Tuning an antibody against an ASCH domain-containing protein

The target is an ASCH domain-containing protein from Alphaproteobacteria: MYRKFDLTNEHLKFLVKFSDKMNFQVDANFKIRCIGWNQEVSKKILFYIVNNEKVGTYSLPWLHERYPWSKSNIGDYILHVDFKGKPFAIVQIIKLELLCFKDITQNHTNFDGPPVRDINIWKKLHQEYWSRELKAINKKTTPEMPVVIEEFKCIFFIEDDLSDENSKKE

The starting antibody Fv, numbered sequentially along each chain: VH: QVQLVQSGAEVKKTGSSVKVSCKASGYTSTNYAVHWVRQAPGQALEWMGHFVTVTDFIKYNDKFKGRVTLTVDRSMSTAYMELSSLRSEDTAMYYCKTGYLRFYYWGQGTMVTVSS VL: DIVMTQSPDSLAVSLGERATINCKSSQSLSDYSNVSLVLTWYQQKPGQPPKLLIYWTSYRESGVPDRFSGSGSGTDFTLTISSLQAEDVAVYYCQNNYGYPYTFGQGTKVEIK

Backbone model:
Amino acid sequence: MYRKFDLTNEHLKFLVKFSDKMNFQVDANFKIRCIGWNQEVSKKILFYIVNNEKVGTYSLPWLHERYPWSKSNIGDYILHVDFKGKPFAIVQIIKLELLCFKDITQNHTNFDGPPVRDINIWKKLHQEYWSRELKAINKKTTPEMPVVIEEFKCIFFIEDDLSDENSKKE
Amino acid sequence: QVQLVQSGAEVKKTGSSVKVSCKASGYTSTNYAVHWVRQAPGQALEWMGHFVTVTDFIKYNDKFKGRVTLTVDRSMSTAYMELSSLRSEDTAMYYCKTGYLRFYYWGQGTMVTVSS
Amino acid sequence: DIVMTQSPDSLAVSLGERATINCKSSQSLSDYSNVSLVLTWYQQKPGQPPKLLIYWTSYRESGVPDRFSGSGSGTDFTLTISSLQAEDVAVYYCQNNYGYPYTFGQGTKVEIK
């Protein structure tokens, strides 16, 4: 989430494909994001997003100033890229909730991908992750730290070659 | 070919409500964004809000302070804009439009005249 | 709200000459990548709905003649008609598509001198 990606011609071509298929265009401020700390993890997360198995993302208001692309508004479009920055999916933010880390429940972590939905796994993983990221602003995780829960819907993703083979058979 | 056809002109009294319809015909997809835009006589265009059908996301222009309600009837391919508590300054041409890259599709407009 | 201010309010240009319309926003329309894809230009003739000319600041809509071009970033945007034709007499509007509400400029009337 905290890596910066500049807009490329490959991203623009993907947005055109989106608009042609979906009969509307990205017309709000959009962000480019990669989730996951390596290529393998990032691809798994993208798989969960496009299969509607991950429908939420979590950010820290403490990091929004340093990493403006980590802040979302309701209605924002997110262009999800793989770890190499190649376009993969488009989601729309449909709901935001702000609460303290200590107040996060199983219902909130159920928006995340299957391997991390358990609240104890989720909290441990995110404490470790955010402890590393908060070093950039000389802060540590606390039970009272604010967390934004971003609920989203996947509306477009990269096509696969399987559809082309099935079309040729017909 | 795609068309957006709006309901006919309306004359309304101050304090009443108006509901304008926008029927999409010739569409093969239910995925689109419907925007509502108005234009008072001799004035600039004004964005009122939009409805994104694929996500059911709705955003209103806060200028209207909850007087606008946007709905869609997917079975009839029809979008609706309702403006309540009408004022004389609400006299305008009301347009629906789709928000596509290949943006061909504005409704013909619906004139709403508000008088006391 | 983001205010969109067009200049001039009205412009008279000789047939075949260049017309330049400016649109200035009250705050930057650039994202963190310094690319603005969120400005739209419309043409409106009397008694007609507006017609899309330019989207994403500089991309011409299908069927729009090459003489129309858009440019700009941040707070300053421009629509240029390189060689004005008689059919280009209209009112032109810019629209912010960066942030809610999606405000329009006040319009610029273009006429033949």
């Amino acid at each position: 989430m905290y890596r910066k990606f500049d807009l490329t011609n490959e991203h623009l071509k993907f947005l055109v494909k989106f608009s042609d298929k979906m009969n509307f265009q990205v017309d709000a401020n959009f962000k480019i994001r990669c989730i996951g700390w390596n290529q393998e993890v990032s691809k798994k997360i993208l798989f969960y997003i496009v299969n509607n198995e991950k429908v939420g993302t979590y950010s820290l208001p403490w990091l929004h100033e340093r990493y403006p692309w980590s802040k979302s508004n309701i209605g924002d479009y997110i262009l999800h890229v793989d770890f190499k920055g190649k376009p993969f999916a488009i989601v729309q933010i449909i709901k935001l909730e702000l609460l303290c880390f200590k107040d996060i429940t199983q219902n909130h972590t159920n928006f995340d991908g299957p391997p991390v939905r358990d609240i104890n796994i989720w909290k441990k993983l995110h404490q470790e992750y955010w402890s590393r990221e908060l070093k950039a602003i000389n802060k540590k995780t606390t039970p009272e730290m604010p967390v934004v829960i971003e609920e989203f819907k996947c509306i477009f993703f990269i096509e696969d070659d399987l559809s082309d083979e099935n079309s040729k058979k017909e | 070919q795609v068309q957006l056809v709006q309901s006919g002109a309306e004359v309304k009294k101050t304090g009443s409500s108006v509901k304008v319809s926008c029927k999409a015909s010739g569409y093969t997809s239910t995925n689109y964004a419907v925007h509502w835009v108005r234009q008072a006589p001799g004035q600039a265009l004004e964005w009122m809000g939009h409805f994104v059908t694929v996500t059911d996301f709705i955003k209103y222009n806060d200028k209207f302070k909850g007087r606008v309600t946007l709905t869609v009837d997917r079975s009839m391919s029809t979008a609706y804009m309702e403006l309540s508590s009408l004022r004389s300054e609400d006299t305008a041409m009301y347009y629906c439009k789709t928000g596509y890259l290949r943006f061909y599709y504005w409704g013909q407009g619906t004139m709403v005249t508000v008088s006391s | 709200d983001i205010v969109m201010t067009q200049s001039p309010d009205s412009l008279a240009v000789s047939l075949g000459e260049r017309a330049t319309i400016n649109c200035k926003s009250s705050q930057s329309l650039s994202d963190y990548s310094n690319v603005s894809l969120v400005l739209t230009w419309y043409q409106q003739k009397p008694g007609q709905p507006p017609k899309l000319l330019i989207y994403w600041t500089s991309y011409r809509e299908s069927g729009v003649p090459d003489r129309f071009s858009g440019s700009g970033s941040g707070t300053d945007f421009t629509l240029t008609i390189s060689s004005l034709q008689a059919e280009d007499v209209a009112v032109y509007y810019c629209q912010n598509n960066y942030g809610y509400p999606y405000t329009f400029g006040q319009g610029t009337k273009v006429e033949i001198k």

All structures and outcomes here are computed predictions, untested by experiment.

Does replacing light-chain Y with H at position 32 make predicted binding stronger or weaker? Neither; about equal. In this CDR-L1 position, tyrosine rests against target K4, K31 and W69, and its backbone hydrogen-bonds to K4. Histidine keeps W69 and picks up P68, so the lysine contacts seem dispensable. The start remains the working design.

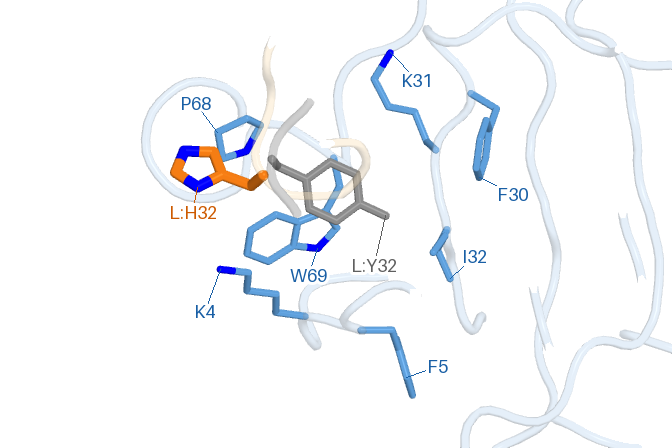
Light-chain Y to H at position 32 near target K4, K31, P68 and W69, with the old side chain gray, the new one orange and target residues blue. Dashes in these pictures mark polar contacts in a single prediction; a bond that most other predictions lack is treated as absent in the text.

Is a design with heavy-chain R to I at position 102 and light-chain Y to N at position 98 worth ordering? No; predicted binding drops sharply, and no reliable pose emerges. Isoleucine cannot make the CDR-H3 arginine's salt bridge to target D20, and asparagine lacks the ring that lay against target N29. Either loss could be responsible.

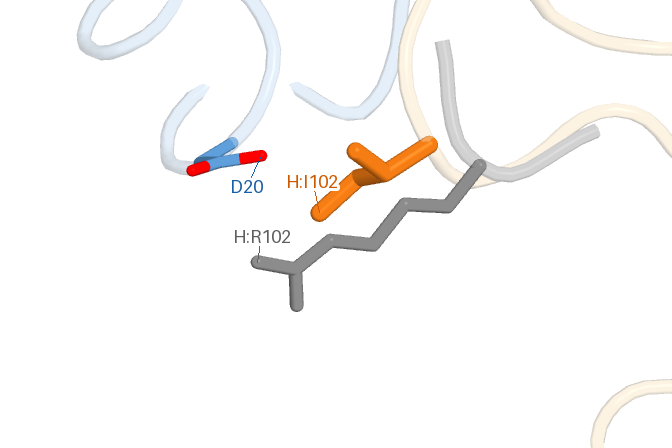
Heavy-chain R to I at position 102, laid onto the earlier design's pose, with target D20.

True or false: heavy-chain V to A at position 52 with R to T at position 102 loosens predicted binding. True, and greatly, with the antibody's placement left uncertain. The CDR-H2 valine only grazed target F24, Y77 and Q92. Removing the charge opposite target D20 is again a suspect, though not isolated.

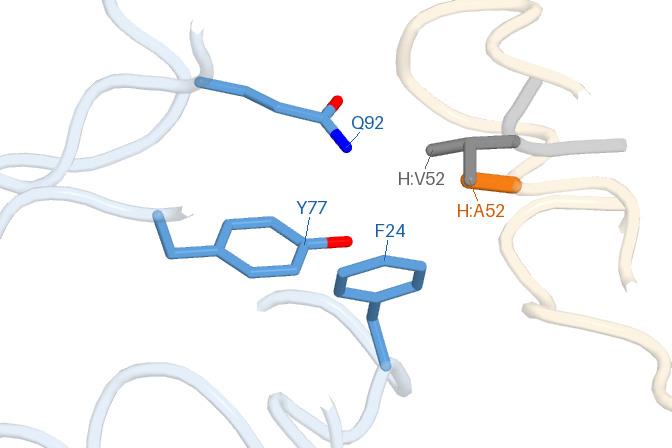
Heavy-chain V to A at position 52, with target F24, Y77 and Q92.

Does light-chain Y to W at position 32 do anything to predicted binding? Not really. The larger ring keeps target K4, K31 and W69 and adds P68, but gives up the hydrogen bond to K4. Extra aromatic surface apparently buys little here.

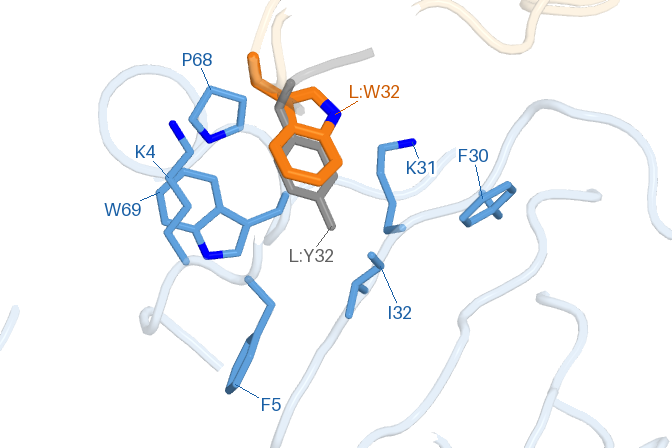
Light-chain Y to W at position 32, with target K4, K31, P68 and W69.

How would a design with heavy-chain Y to W at position 100 and light-chain Y to F at position 32 fare? Likely worse than the working design. Tryptophan hydrogen-bonds to target N23 but loses tyrosine's contact with F24. Phenylalanine trades target K4 for F30. Given position 32's tolerance so far, the bulky CDR-H3 tryptophan is the likelier cause.

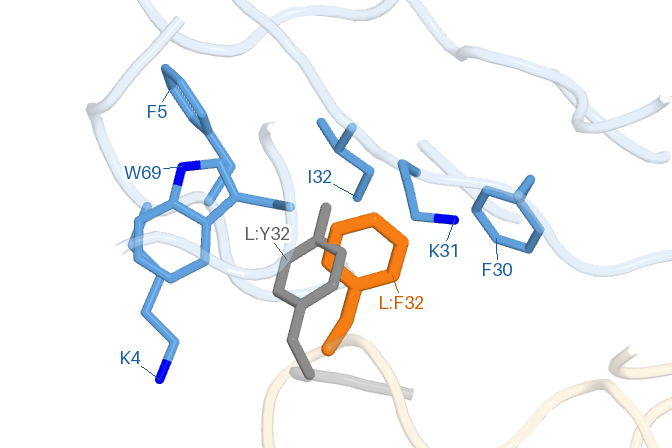
Light-chain Y to F at position 32, with target K4, F30, K31 and W69.

Stronger or weaker: what is predicted for light-chain Y to N at position 32? About equal. The small, polar asparagine only brushes target P68 and W69, suggesting that the tyrosine ring contributes little in this arrangement.

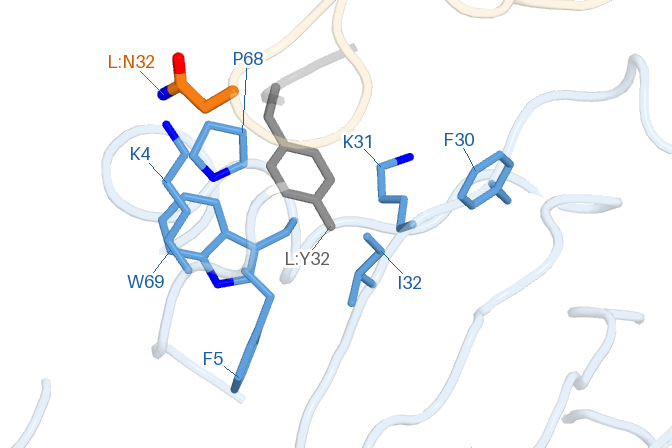
Light-chain Y to N at position 32, with target K4, K31, P68 and W69.

Would heavy-chain R to K at position 102 with light-chain D to T at position 31 be a better design to order? No; modelled binding drops. Lysine preserves the salt bridge to target D20. Threonine loses aspartate's faint contact with target N29 and F30, and light-chain L37 leaves target L12. Keeping the positive charge is not enough for this pair.

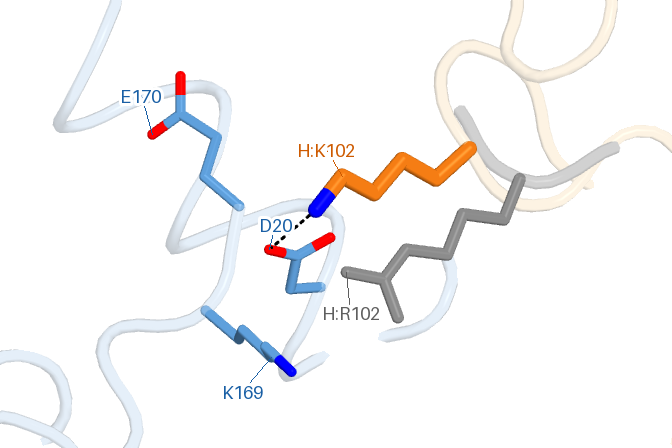
Heavy-chain R to K at position 102, with target D20, K169 and E170.

True or false: light-chain D to Q at position 31 with Y to F at position 100 gives looser predicted binding. False; it is tighter. Glutamine, longer than aspartate and uncharged, skims target A28 through K31. In CDR-L3, phenylalanine settles against target G75, which tyrosine hardly reached. Heavy-chain Y100 also gains target S19 and D20, while light-chain Y32 leaves W69. Neither replacement can take sole credit, and both enter the working design.

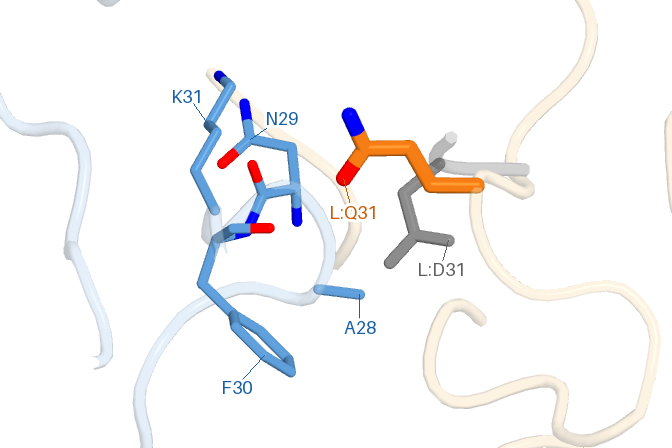
Light-chain D to Q at position 31, with target A28, N29, F30 and K31.

Does heavy-chain Y to K at position 100 with light-chain Y to H at position 32 change predicted binding? Yes, it strengthens it. Lysine keeps target D20 and N23, giving up S19, F24 and a hydrogen bond to D20. Its charge may suit that aspartate, although no salt bridge appears. Light-chain Y32 now lies against target L7, F30 and I32; histidine keeps these and adds a hydrogen bond to the F30 backbone. Histidine was neutral earlier, but its surroundings have changed, so either replacement may help. Both carry forward.

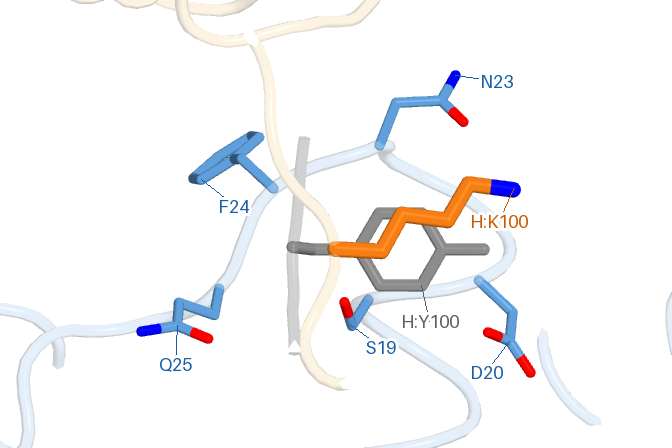
Heavy-chain Y to K at position 100, with target S19, D20, N23 and F24.

Were the antibody to carry heavy-chain L to G at position 101, how would it fare? Likely worse. Leucine leans on target Q25 and hydrogen-bonds through its backbone to S19. Glycine scarcely reaches Q25, and heavy-chain Y104 and light-chain N97 both lose their hydrogen bonds to that residue. The leucine probably steadies this part of the interface.

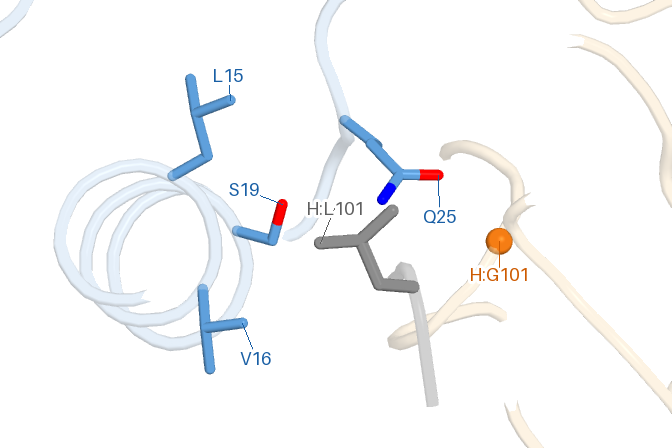
Heavy-chain L to G at position 101, with target S19 and Q25.

Is predicted binding stronger or weaker with heavy-chain Y to R at position 27 and light-chain N to L at position 97? Much weaker. The CDR-H1 tyrosine sat against target N23, whereas arginine finds no lasting partner. Leucine touches target D27 but cannot make asparagine's hydrogen bond to Q25, and its backbone bond moves from A28 to N29. Both chains are disturbed, so the blame cannot be assigned.

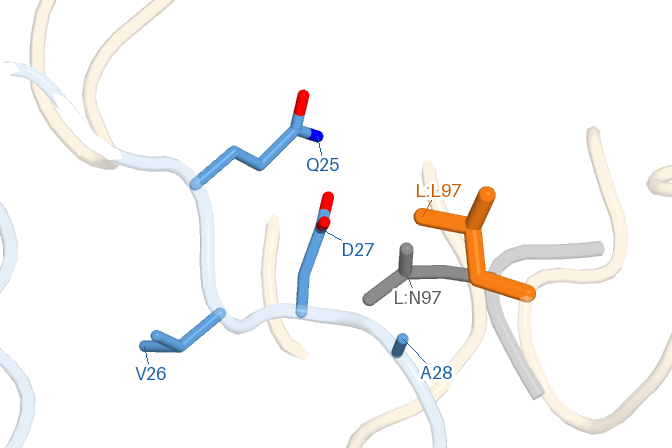
Light-chain N to L at position 97, with target Q25, D27 and A28.

Should we order heavy-chain R to H at position 102 with light-chain H to V at position 32? Probably not; predicted binding falls. Histidine, shorter and mostly neutral, loses the salt bridge to target D20. Valine contacts target K31 and W69 instead of L7, F30 and I32, and the bond to the F30 backbone disappears. Both losses may matter.

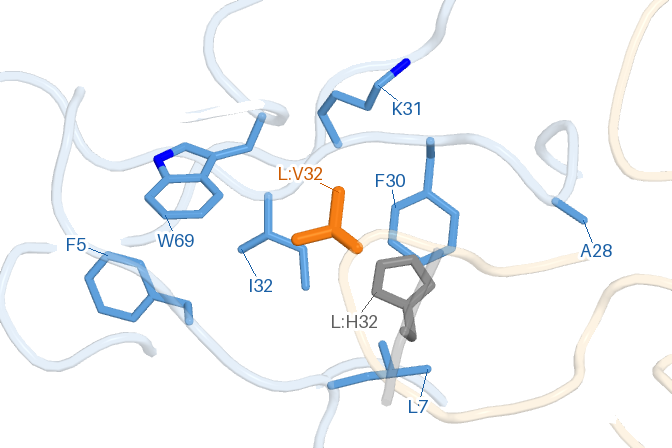
Light-chain H to V at position 32, with target L7, F30, K31, I32 and W69.

True or false: heavy-chain A to W at position 33 with light-chain N to I at position 34 weakens predicted binding. True, by a wide margin. Tryptophan extends alanine's contact with target F24 to Q25, but heavy-chain V54 loses F24 and R102 loses its salt bridge, suggesting crowding. Isoleucine gains hydrophobic contact with target L7, F30 and I32 while surrendering asparagine's hydrogen bond to the L7 backbone.

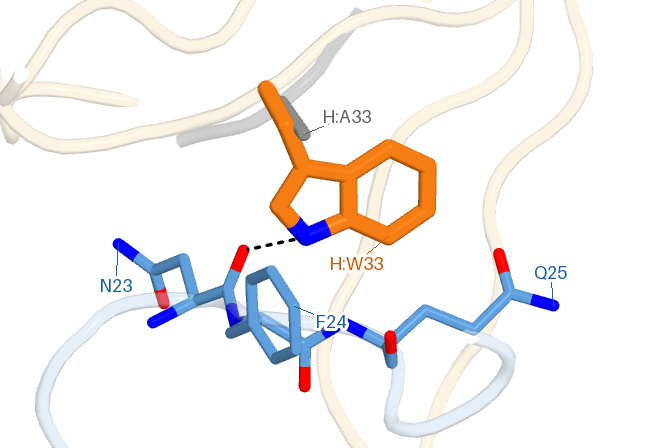
Heavy-chain A to W at position 33, with target N23, F24 and Q25.

Does light-chain F to R at position 100 have any effect on predicted binding? Yes, it improves it. By now the phenylalanine only grazes target D27. Arginine reaches target G75 and hydrogen-bonds to its backbone, and light-chain Y98 gains contact with target A28. A long hydrogen-bond donor seems well suited to this exposed backbone. The replacement joins the working design.

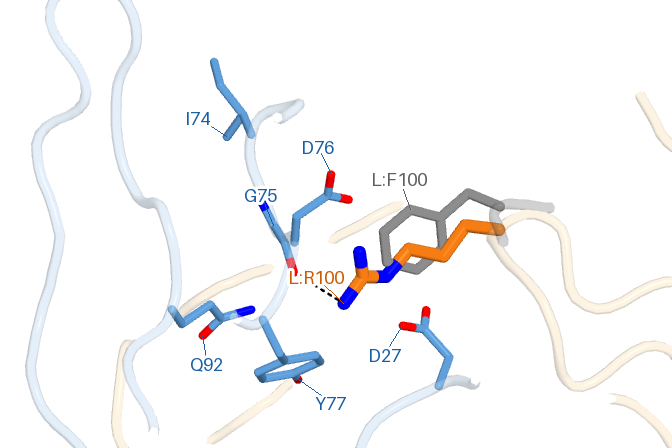
Light-chain F to R at position 100, with target D27, I74, G75 and D76.

How would light-chain S to W at position 33 fare? Likely on par with the working design. Serine hardly meets target D6, while tryptophan covers L7, F30 and I32. However, light-chain H32 loses F30 and I32, including its hydrogen bond. The neighbors appear to compete for one patch, so serine stays.

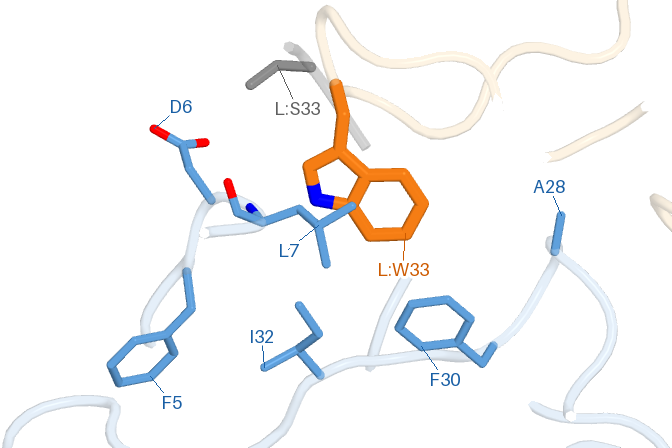
Light-chain S to W at position 33, with target D6, L7, F30 and I32.

Which word fits predicted binding with heavy-chain G to H at position 99 and light-chain L to T at position 37, stronger or weaker? Weaker, and greatly so. Glycine just skirts target N23 and F24; histidine reaches Q25 and hydrogen-bonds to D27. The smaller, polar threonine loses leucine's hold on target L7, L12 and F30. The pose shifts, and heavy-chain V54 loses target M22 and K153. Added bulk, lost hydrophobic packing or both could be at fault.

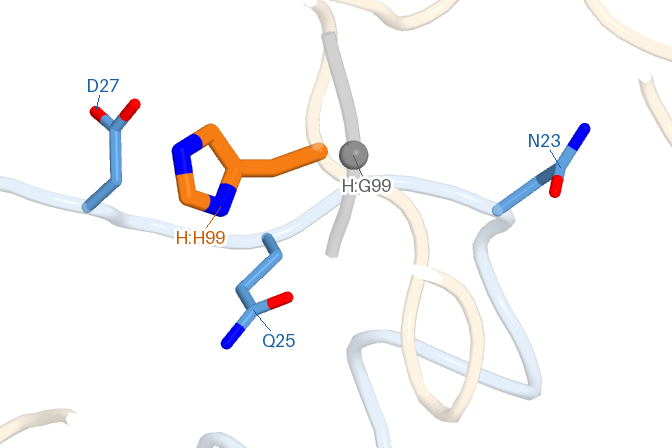
Heavy-chain G to H at position 99, with target N23, Q25 and D27.

Is heavy-chain F to D at position 57 with light-chain N to I at position 97 one to order? No; computed binding is far worse. Phenylalanine spans target I74, G75 and Q92, while aspartate keeps only Q92, adding a hydrogen bond there. Isoleucine preserves the backbone bond to target A28, but light-chain R100 moves its bond from G75 to I74. Losing the ring is a plausible cause, though both designs replacing N97 fare badly.

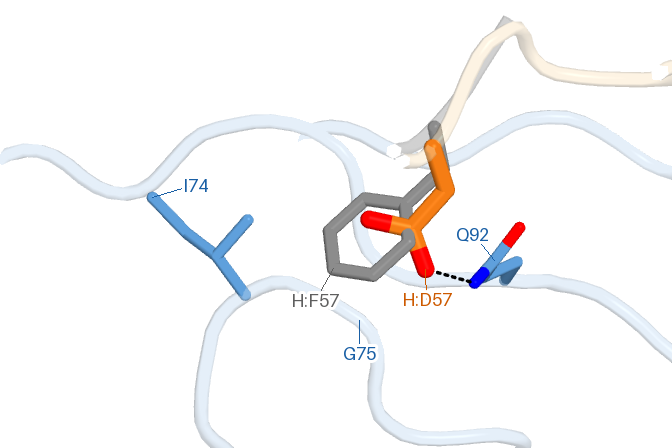
Heavy-chain F to D at position 57, with target I74, G75 and Q92.

The best design overall carries heavy-chain K100 and light-chain Q31, H32 and R100. It has a confidently modelled interface and is predicted to bind far better than the start: VH: QVQLVQSGAEVKKTGSSVKVSCKASGYTSTNYAVHWVRQAPGQALEWMGHFVTVTDFIKYNDKFKGRVTLTVDRSMSTAYMELSSLRSEDTAMYYCKTGKLRFYYWGQGTMVTVSS VL: DIVMTQSPDSLAVSLGERATINCKSSQSLSQHSNVSLVLTWYQQKPGQPPKLLIYWTSYRESGVPDRFSGSGSGTDFTLTISSLQAEDVAVYYCQNNYGRPYTFGQGTKVEIK

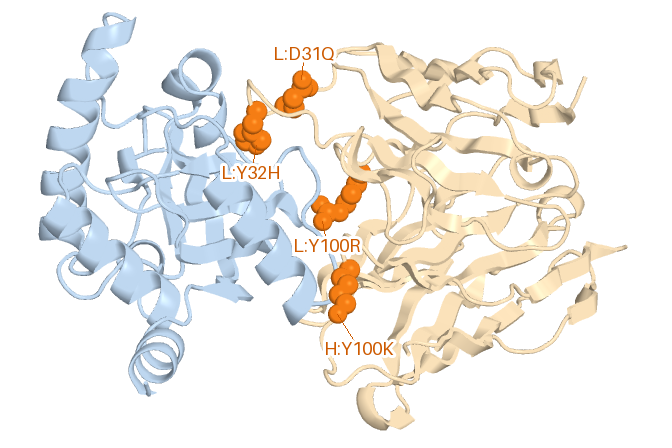
The whole final complex, with the target pale blue, the antibody pale orange and side chains that differ from the start as orange spheres.

The predictions favor hydrophobic packing on both sides of the target's N23 to N29 stretch. On one side, light-chain L37 and W56 cover target L7, L12, L15, V16 and F30. On the other, heavy-chain A33, V52 and V54 surround target F24, with F57 over I74 and G75. Along the stretch itself, they favor heavy-chain L101 against Q25 and hydrogen bonds from heavy-chain N31 and Y104 and light-chain N97, Y98 and Y102.

Polar side chains that reach target backbone also look useful: light-chain R100 at G75, H32 at F30 and N34 at L7. Near target D20, the predictions favor heavy-chain K100 and keeping R102. Every design replacing that arginine does worse, though always alongside another change, and its salt bridge is not among the final contacts.

They disfavor glycine at heavy-chain 101. On the weaker evidence of paired replacements, they also disfavor bulk at heavy-chain 33 and 99, small polar residues at heavy-chain 57 and light-chain 37, and hydrophobic residues at light-chain 97. Tryptophan at light-chain 32 or 33 brings no predicted gain.